# Substitutions in a minibinder against a DUF2867 protein

The target is a DUF2867 domain-containing protein from Dermabacteraceae.

Target sequence: MSDAVGPRAGEQVPSPASSLALRDIPVPDYCDVVIVPTRGVDETDPRVWAEAIFSHENTPLSRRGLLALRDEAVRLMDMVPPPEKEYVADEIVGSEALIKDDDENLRVRIGVALLPGGQLLQVTTAVKYRSIRGRLAYAPRRLMHAAAVNTLARRAPATLRRRGALATGPSRRSLGRGRDRRALDS

Starting binder sequence: RVVALRFQFEKPGPGDGYLQVKVEITTGDDDDDDDDDDDDDVESEYYYYNIPVPSEVLGPVPDPEREAPLAGFMQFLLRFAQDLAERELLRQ

A model of the two together, with the target as the first chain:
């Protein structure tokens, strides 16, 4: 019995084993929790894991092709390209990085956490709809998000391992400062 | 081999009186050196649960004050997911 000793409106006490996403959105309209093994990767900084998960390098080749086709179609239709969403940690608490992605229709929180022991990686997504339009618009994103996060989280350890292998050649690493480098590209 | 676990929680549309929980168990090989194309060497199995909830808590019209007690249930689901992941993903 996980003891809610009774509901206490407005009092959101983060549990150490919980997620920052549920701290911010305690009763979401949609929540998704993906847990995968870190597969022996010894990275302890949740910012590095969050950047790896959502990096272009971690994206499967078939999905990269679909994104390129989307961009070309936008150009051919003479439309303003949508701003590229940048998933960079907005808050770090302990072993968890939190990403906030809000707009007028949705409130989104994504927590990327290393569980105690460092052998499991947890990605928690919590969503609260701000409007009926947001609920309808999120339905297709929800399907894509669920499939994407499962795949991206599973691939992140290999991506970090490849980065480590490349880094042993030329010394070009800045682990722990991914925000600036991620914002540029690569 | 189990390589990922996912728990998905949704509030259903108006009036259903239950919460929907979906568990996805992804299995596949632990061979990670052939990442040339996509991630097609895994399969997922899905388990669906409808958990009855009193209409005073989860009625046909969303009401955040009535739904506030569900915060504890969300914490329980998260802990359950972590415990299951520890058993299934680390047993290898």
């Amino acid at each position: 019995m996980s003891d809610a000793v009774g509901p206490r409106a407005g009092e959101q006490v983060p549990s150490p084993a919980s997620s920052l996403a549920l701290r911010d959105i305690p009763v979401p309209d949609y929540c998704d929790v993906v847990i995968v093994p870190t597969r022996g990767v010894d990275e302890t900084d949740p910012r590095v894991w969050a950047e790896a998960i959502f990096s272009h390098e971690n994206t499967p080749l078939s999905r990269r092709g679909l994104l390129a086709l989307r961009d070309e179609a936008v150009r051919l239709m003479d439309m303003v390209p949508p701003p590229e969403k940048e998933y960079v940690a907005d808050e770090i608490v302990g072993s968890e990085a939190l990403i906030k992605d809000d707009d007028e229709n949705l409130r989104v929180r994504i927590g990327v956490a290393l569980l105690p022991g460092g052998q499991l990686l947890q990605v928690t997504t919590a969503v609260k709809y701000r409007s009926i339009r947001g609920r309808l618009a999120y339905a297709p994103r929800r399907l894509m998000h669920a499939a994407a996060v499962n795949t991206l989280a599973r691939r992140a350890p290999a991506t970090l391992r490849r980065r480590g292998a490349l880094a042993t050649g030329p010394s070009r690493r800045s682990l722990g400062r991914g925000r600036d480098r991620r914002a540029l590209d690569s | 081999r189990v390589v990922a676990l996912r728990f998905q929680f949704e509030k259903p549309g108006p009036g259903d009186g239950y919460l929907q929980v979906k568990v996805e168990i992804t299995t596949g090989d632990d061979d990670d050196d052939d990442d040339d194309d996509d991630d097609d060497d895994v399969e997922s199995e899905y388990y669906y649960y409808n958990i009855p909830v009193p209409s005073e808590v989860l009625g046909p019209v969303p009401d955040p004050e009535r739904e506030a007690p569900l915060a504890g249930f969300m914490q329980f689901l998260l802990r359950f997911a972590q415990d299951l992941a520890e058993r299934e993903l680390l047993r290898q």

All complexes here are computed models, and every binding outcome is a prediction drawn from them, not a measurement.

## Round 1: A4G, G13N, E86F

With A4G, G13N and E86F, predicted binding is essentially unchanged. Glycine in the binder's first strand gives up alanine's packing against target R154, while F86 on the helix gains hydrophobic contact with target L115 and L120. Loop residue N13 only grazes the target. The loss and gain may offset each other, and the starting design remains the parent sequence.

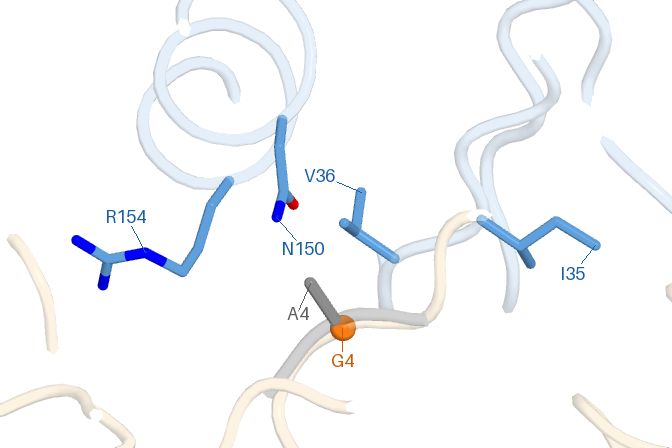
A4G beside target I35, V36 and R154, with the old side chain gray, the new one orange and target residues blue. Here and below, any dashes link polar atoms that lie close in one sampled model; a bond that most other predictions lack is treated as absent in the text.

## Round 2: E10D, D37L, A81I

E10D, D37L and A81I improve predicted binding, and all three enter the parent sequence. In the binder's acidic loop, L37 replaces a loosely engaged aspartate, lies against target R39 and R154, and makes a backbone hydrogen bond to R154. Leucine plausibly suits the hydrocarbon stems of these arginines. On the helix, I81 packs against target I35, which alanine hardly reaches. The shorter D10 keeps contact with target Y30 but loses the salt bridge to R142. No single substitution can take the credit.

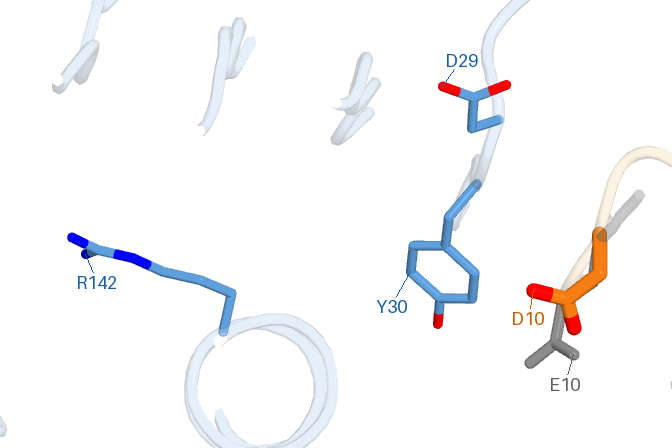
E10D with target D29, Y30 and R142.

## Round 3: D36A, F80W

After D36A and F80W, predicted binding is improved, and both join the parent sequence. A36 gives up the loop's salt bridges to target R155 and R162, and neither aromatic residue at helix position 80 steadily contacts the target. Nearby, binder I81 shifts from target I35 to V33, and binder L78 gains target L22. Repacking of the helix may contribute, but the direct contacts do not explain the gain.

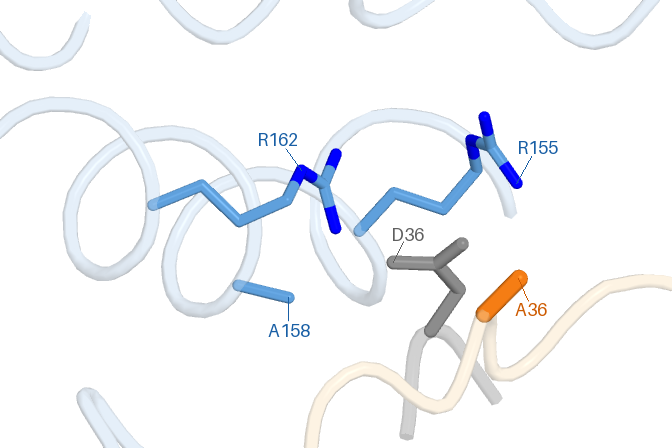
D36A with target R155, A158 and R162.

## Round 4: D10E, S55P, R79Q

D10E, S55P and R79Q reduce predicted binding and are dropped. E10 restores the salt bridge to target R142, helix residue Q79 meets target A17, and P55 sits in a loop off the interface. Losses elsewhere may outweigh these additions: binder K11 stops packing against target D29, and binder T26 loses its hydrogen bond to target N150.

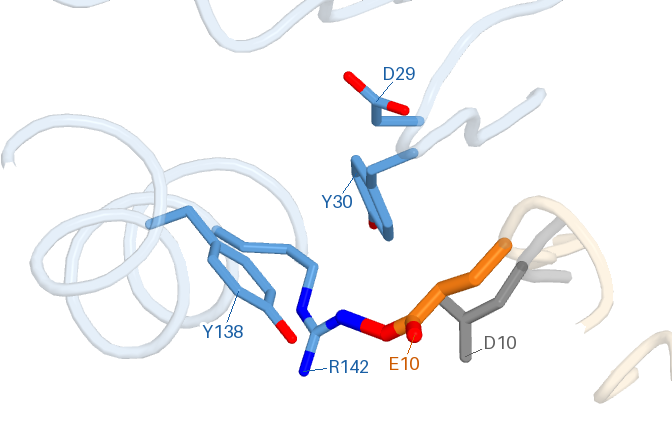
D10E with target D29, Y30, Y138 and R142.

## Round 5: D10E, T27I, D33E

Combining D10E, T27I and D33E leaves predicted binding reduced, so the parent sequence stands. E10 and loop residue E33 form salt bridges to target R142 and R161, respectively, while I27 on the second strand has no lasting target contact. Binder K11 and E67 both come away from target V27, a loss that the new charge pairs may not repay.

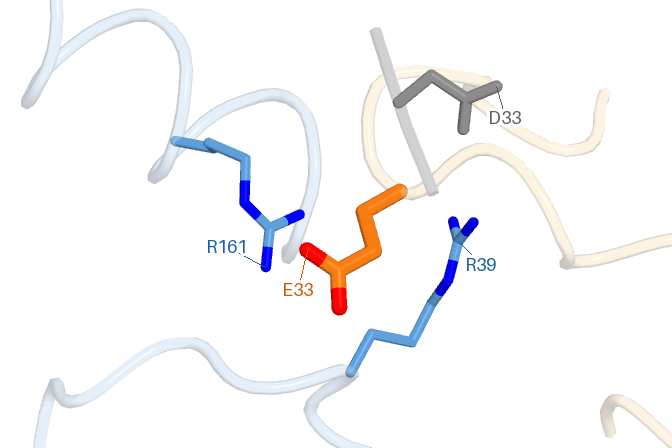
D33E with target R39 and R161.

## Round 6: Q8E, K11P, F76E

For Q8E, K11P and F76E, predicted binding is reduced, and none is kept. Binder K11, just past the first strand, holds target D29 through a backbone hydrogen bond and a salt bridge. Proline has neither an amide hydrogen nor a charge and loses both, a likely cost. E8 trades a hydrogen bond to target Y30 for packing and brings negative charge near target D32. Helix position 76 stays off the interface.

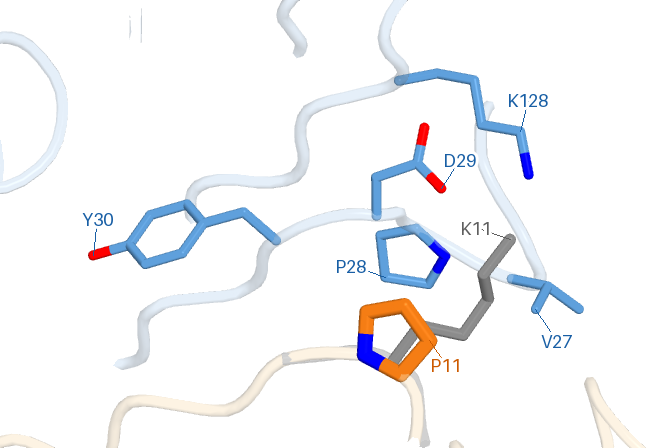
K11P with target V27, P28, D29 and K128.

## Round 7: D10E, K22F, L37D

D10E, K22F and L37D sharply reduce predicted binding and are discarded. D37 rests against target L61, giving up leucine's packing on target R39 and R154 and the backbone bond to R154. E10 again pairs with target R142, and second-strand position 22 has no stable target contact either way. Losing the leucine probably matters, though F22 could also disturb the binder's own fold.

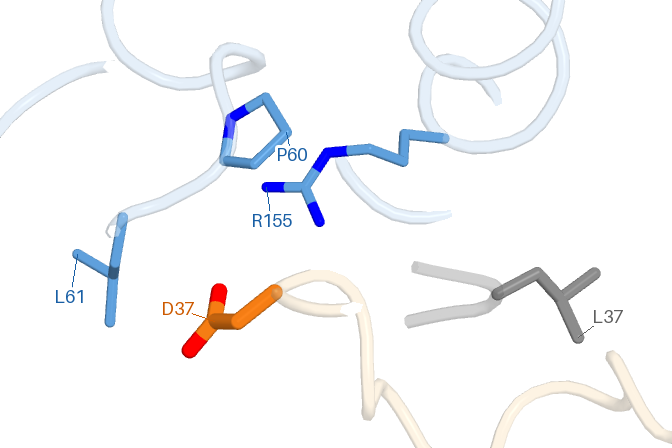
L37D with target P60, L61 and R155, the old binder overlaid on the new pose.

## Round 8: Q8E, D33E

Q8E and D33E leave predicted binding about the same, and the parent sequence is retained. E8 loses glutamine's hydrogen bond to target Y30 and sits near the like-charged target D32, but pairs with target R142. E33 forms salt bridges to target R161 and R182. Such pairs may earn little because charged groups must shed water to form them.

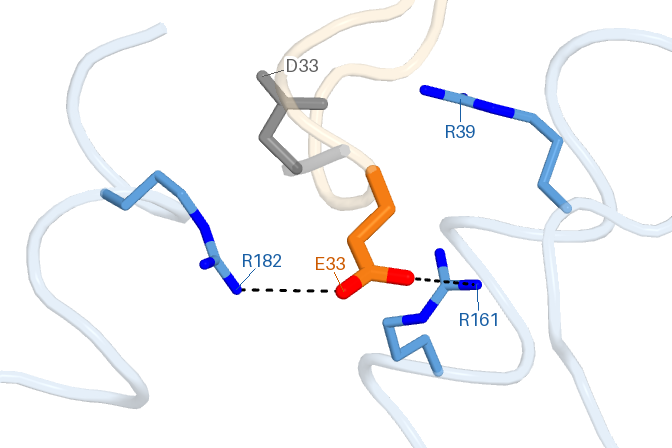
D33E with target R39, R161 and R182.

## Round 9: K11W, D30Y, Q82Y

With K11W, D30Y and Q82Y, predicted binding is reduced, and the set is dropped. W11 preserves the backbone bond and packing at target D29 but cannot form the salt bridge. On the helix, Y82 still touches target L115 but loses glutamine's hydrogen bond to target Q122. Binder Y30 gains packing against target R39, apparently too little to replace those polar contacts.

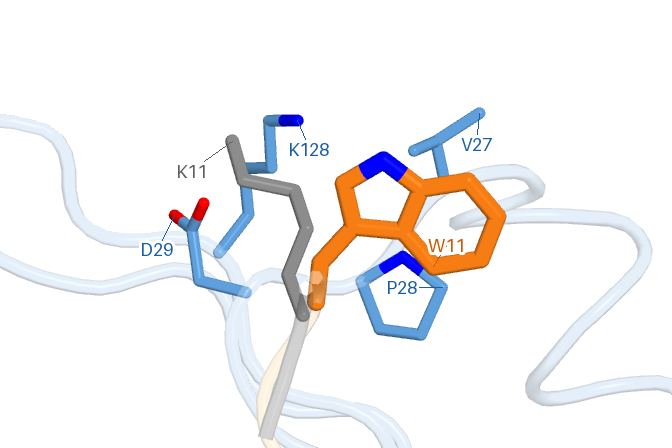
K11W with target V27, P28, D29 and K128.

## Round 10: L37D, V53T, I81A

L37D, V53T and I81A together reduce predicted binding and are not carried forward. D37 lets go of target R39 and R154, and A81 lacks isoleucine's contact with target V33. Loop position 53 lies outside the interface. The result is consistent with a contribution from the hydrophobic residues added in round 2, without separating them.

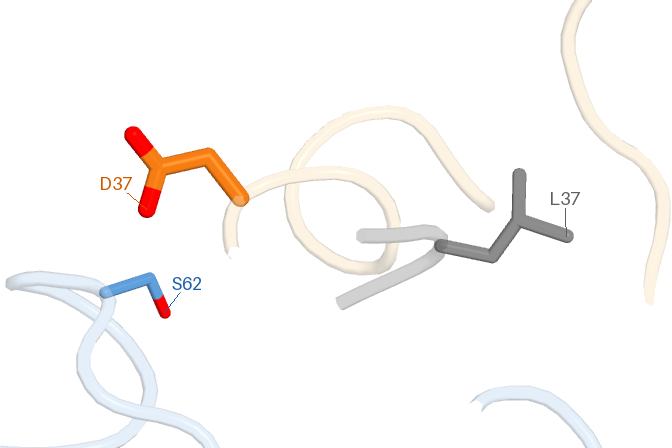
L37D near target S62, the old binder overlaid on the new pose.

## Round 11: K11P, V42L

Under K11P and V42L, predicted binding is greatly reduced, and neither is kept. P11 lies against target P28 and D29 but again lacks the backbone bond and salt bridge to D29. Loop residue L42 packs against target R154, as valine does. Proline is the clearer suspect, although these contacts do not explain why the drop exceeds that of round 6.

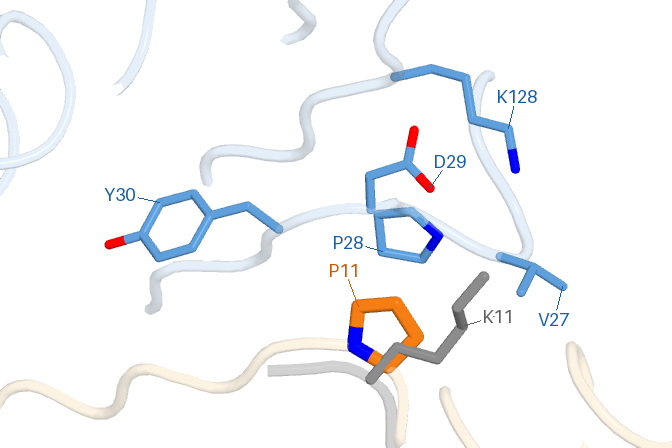
K11P with target V27, P28, D29 and Y30.

## Round 12: Q8M, E24D, L37D

Q8M, E24D and L37D reduce predicted binding, leaving the parent sequence in place. M8 exchanges the hydrogen bond to target Y30 for packing on target D32 and A146, and neighboring binder R6 loses its salt bridge to D32. D37 hydrogen bonds to target S62 instead of holding R39 and R154. Second-strand position 24 only skims target N150 with either acid, so the other two substitutions are likelier causes.

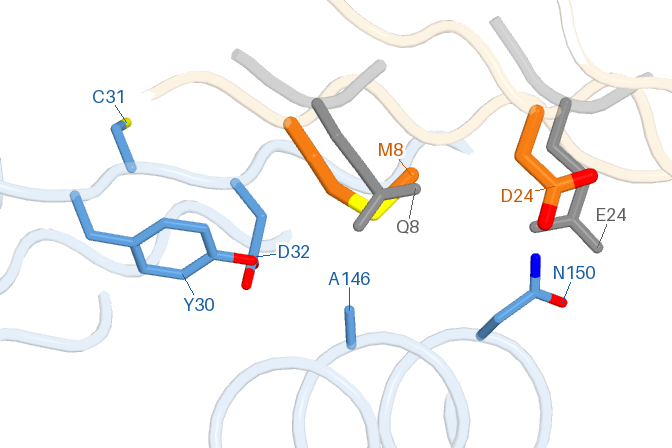
Q8M and E24D with target Y30, D32, A146 and N150.

## Round 13: L70M, Q75E, L78A

The helix substitutions L70M, Q75E and L78A give reduced predicted binding and are set aside. Binder L78 fits against target S18, S19, L22 and V33, whereas alanine hardly reaches the surface. M70 maintains contact with target V27, and E75 picks up target P16. Uncovering the partly hydrophobic patch beneath the leucine is the most plausible cost.

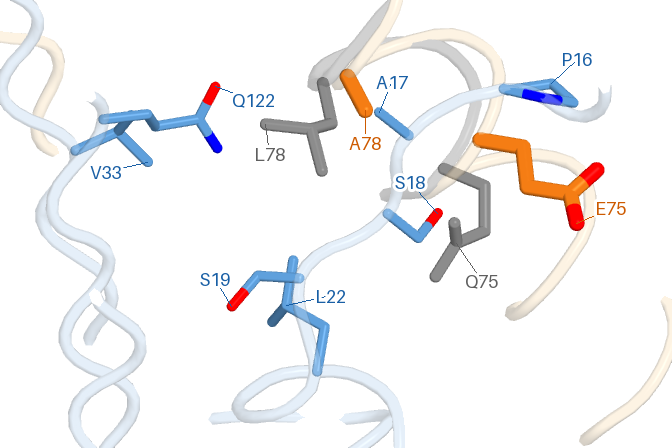
L78A and Q75E with target P16, S18, S19, L22 and V33.

## Round 14: F76E, R79Q

When F76E and R79Q are introduced, predicted binding is reduced, and both are dropped. Neither helix position has a persistent target contact before or after, so the effect appears indirect. Binder K11 and E67 lose target V27, and binder L78 loses target L22, perhaps because the helix sits differently.

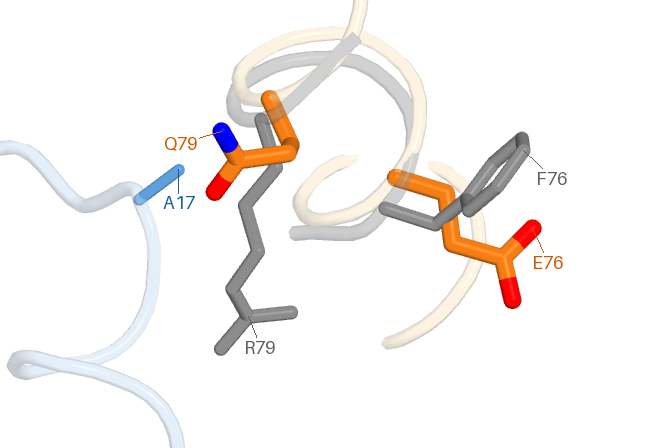
R79Q and F76E with target A17.

## Round 15: A4L, K11I, L37H

A4L, K11I and L37H reduce predicted binding and are not retained. L4 extends alanine's contact with target R154 to V34, V36 and N150. I11 and H37 keep their backbone hydrogen bonds, but I11 loses the salt bridge to target D29 and H37 loses the packing on target R39 and R154. This suggests that the side chains matter at one or both positions.

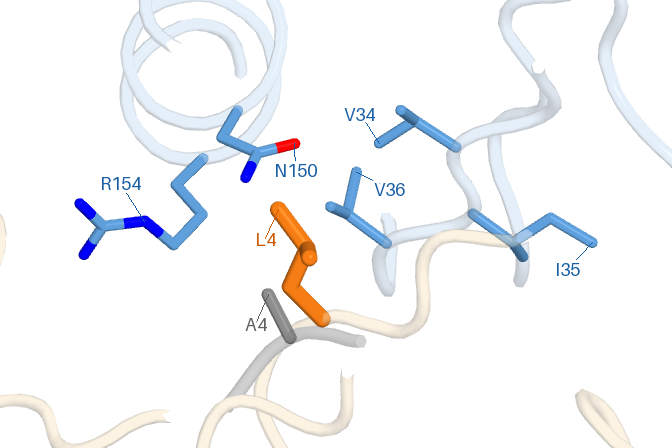
A4L with target V34, V36, N150 and R154.

## Round 16: D10E, T27Y, V61T

With D10E, T27Y and V61T, predicted binding is reduced, and the parent sequence stays. Binder position 10 only brushes target D29 and Y30 with either acid, while strand residue Y27 and loop residue T61, like their predecessors, make no consistent target contact. Binder K11 and E67 lose target V27, but the substituted residues' own contacts offer no explanation.

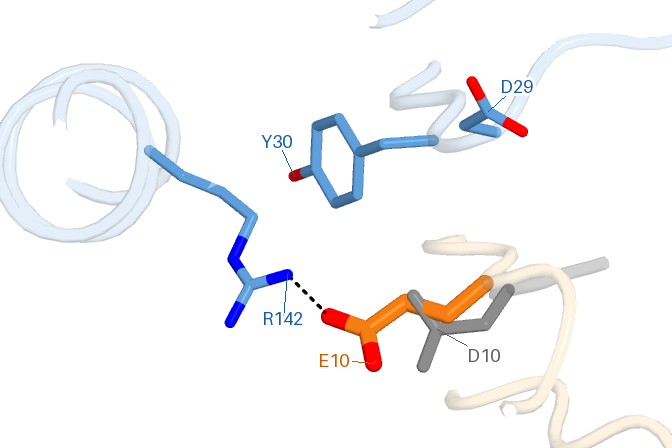
D10E with target D29, Y30 and R142.

## Round 17: F9M, E24D, L70N

F9M, E24D and L70N strongly reduce predicted binding and are discarded. M9 keeps the first strand's backbone bond to target C31 but loses the ring's packing there. Polar N70 largely withdraws from target V27, and D24 loses a marginal contact with target N150. Binder R6 also loses its salt bridge to target D32. Weaker hydrophobic packing by both strand and helix may account for the drop.

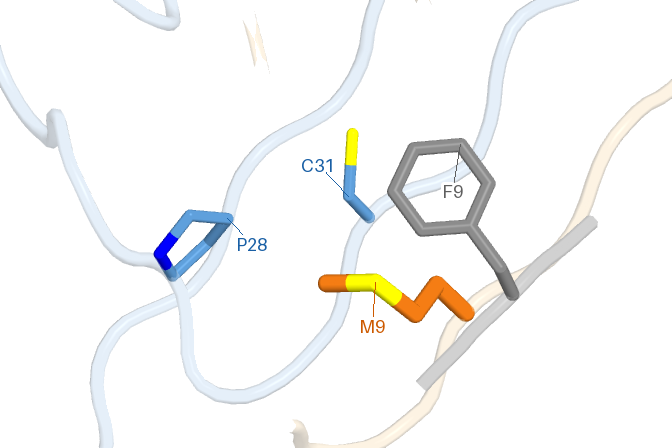
F9M with target P28 and C31.

## Round 18: D33E, S55P

After D33E and S55P, predicted binding is effectively unchanged, and neither is adopted. The longer E33 reaches target R161 to form a salt bridge, while P55 stays clear of the target. As in round 8, extra charge pairing from the acidic loop brings no evident benefit.

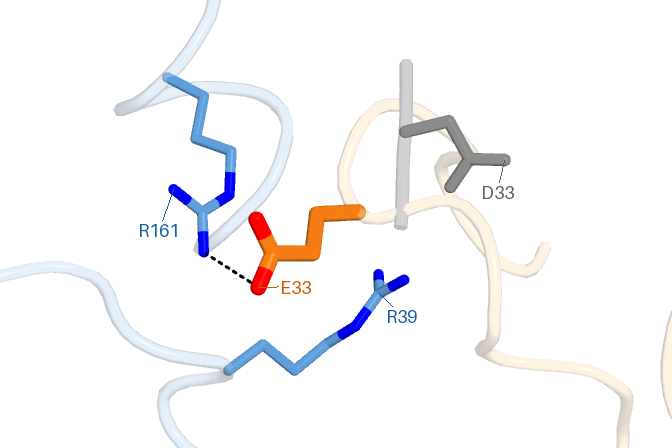
D33E with target R39 and R161.

## The resulting design

The best design is the parent sequence from round 3, carrying E10D, D36A, D37L, F80W and A81I. Its predicted binding is improved over the start, and its interface is modeled with confidence.

Final binder sequence: RVVALRFQFDKPGPGDGYLQVKVEITTGDDDDDDDALDDDDVESEYYYYNIPVPSEVLGPVPDPEREAPLAGFMQFLLRWIQDLAERELLRQ

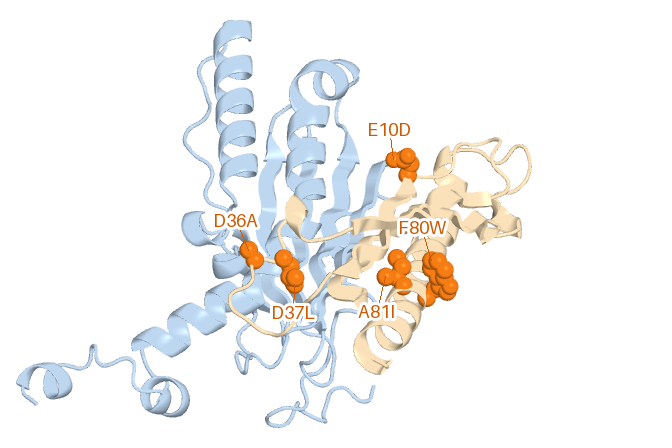
The whole final complex, with the target pale blue, the binder pale orange and side chains that differ from the start as orange spheres.

## What the predictions favor

The modeled interface rests on strand pairing, with binder L5, F7, F9 and K11 making backbone hydrogen bonds to target I35, V33, C31 and D29, respectively. The predictions favor lysine at position 11, the only residue tried there that adds a salt bridge to target D29. They also favor keeping aromatic F9 against target C31 and positive R6 beside target D32.

Along the binder's helix, the favored design has hydrophobic side chains: L70 on target V27, L78 on target L22 and V33, I81 on target V33, and A85, L89 and L90 across the patch around target I35 and L120. Binder Q82 adds a hydrogen bond to target Q122. In the acidic loop, the predictions favor leucine at position 37 against target R39 and R154, with binder D38 and D39 supplying salt bridges.

They disfavor sets that put proline at binder position 11, aspartate or histidine at 37, a polar residue at 70, or alanine at 78 or 81. Every set restoring E10 or introducing E76 also reduces predicted binding, and the added salt bridges of E33 never accompany a gain. Because substitutions always come in groups, these preferences are inferences, but together they favor preserving strand pairing and hydrophobic packing over adding charge pairs with the target's arginines.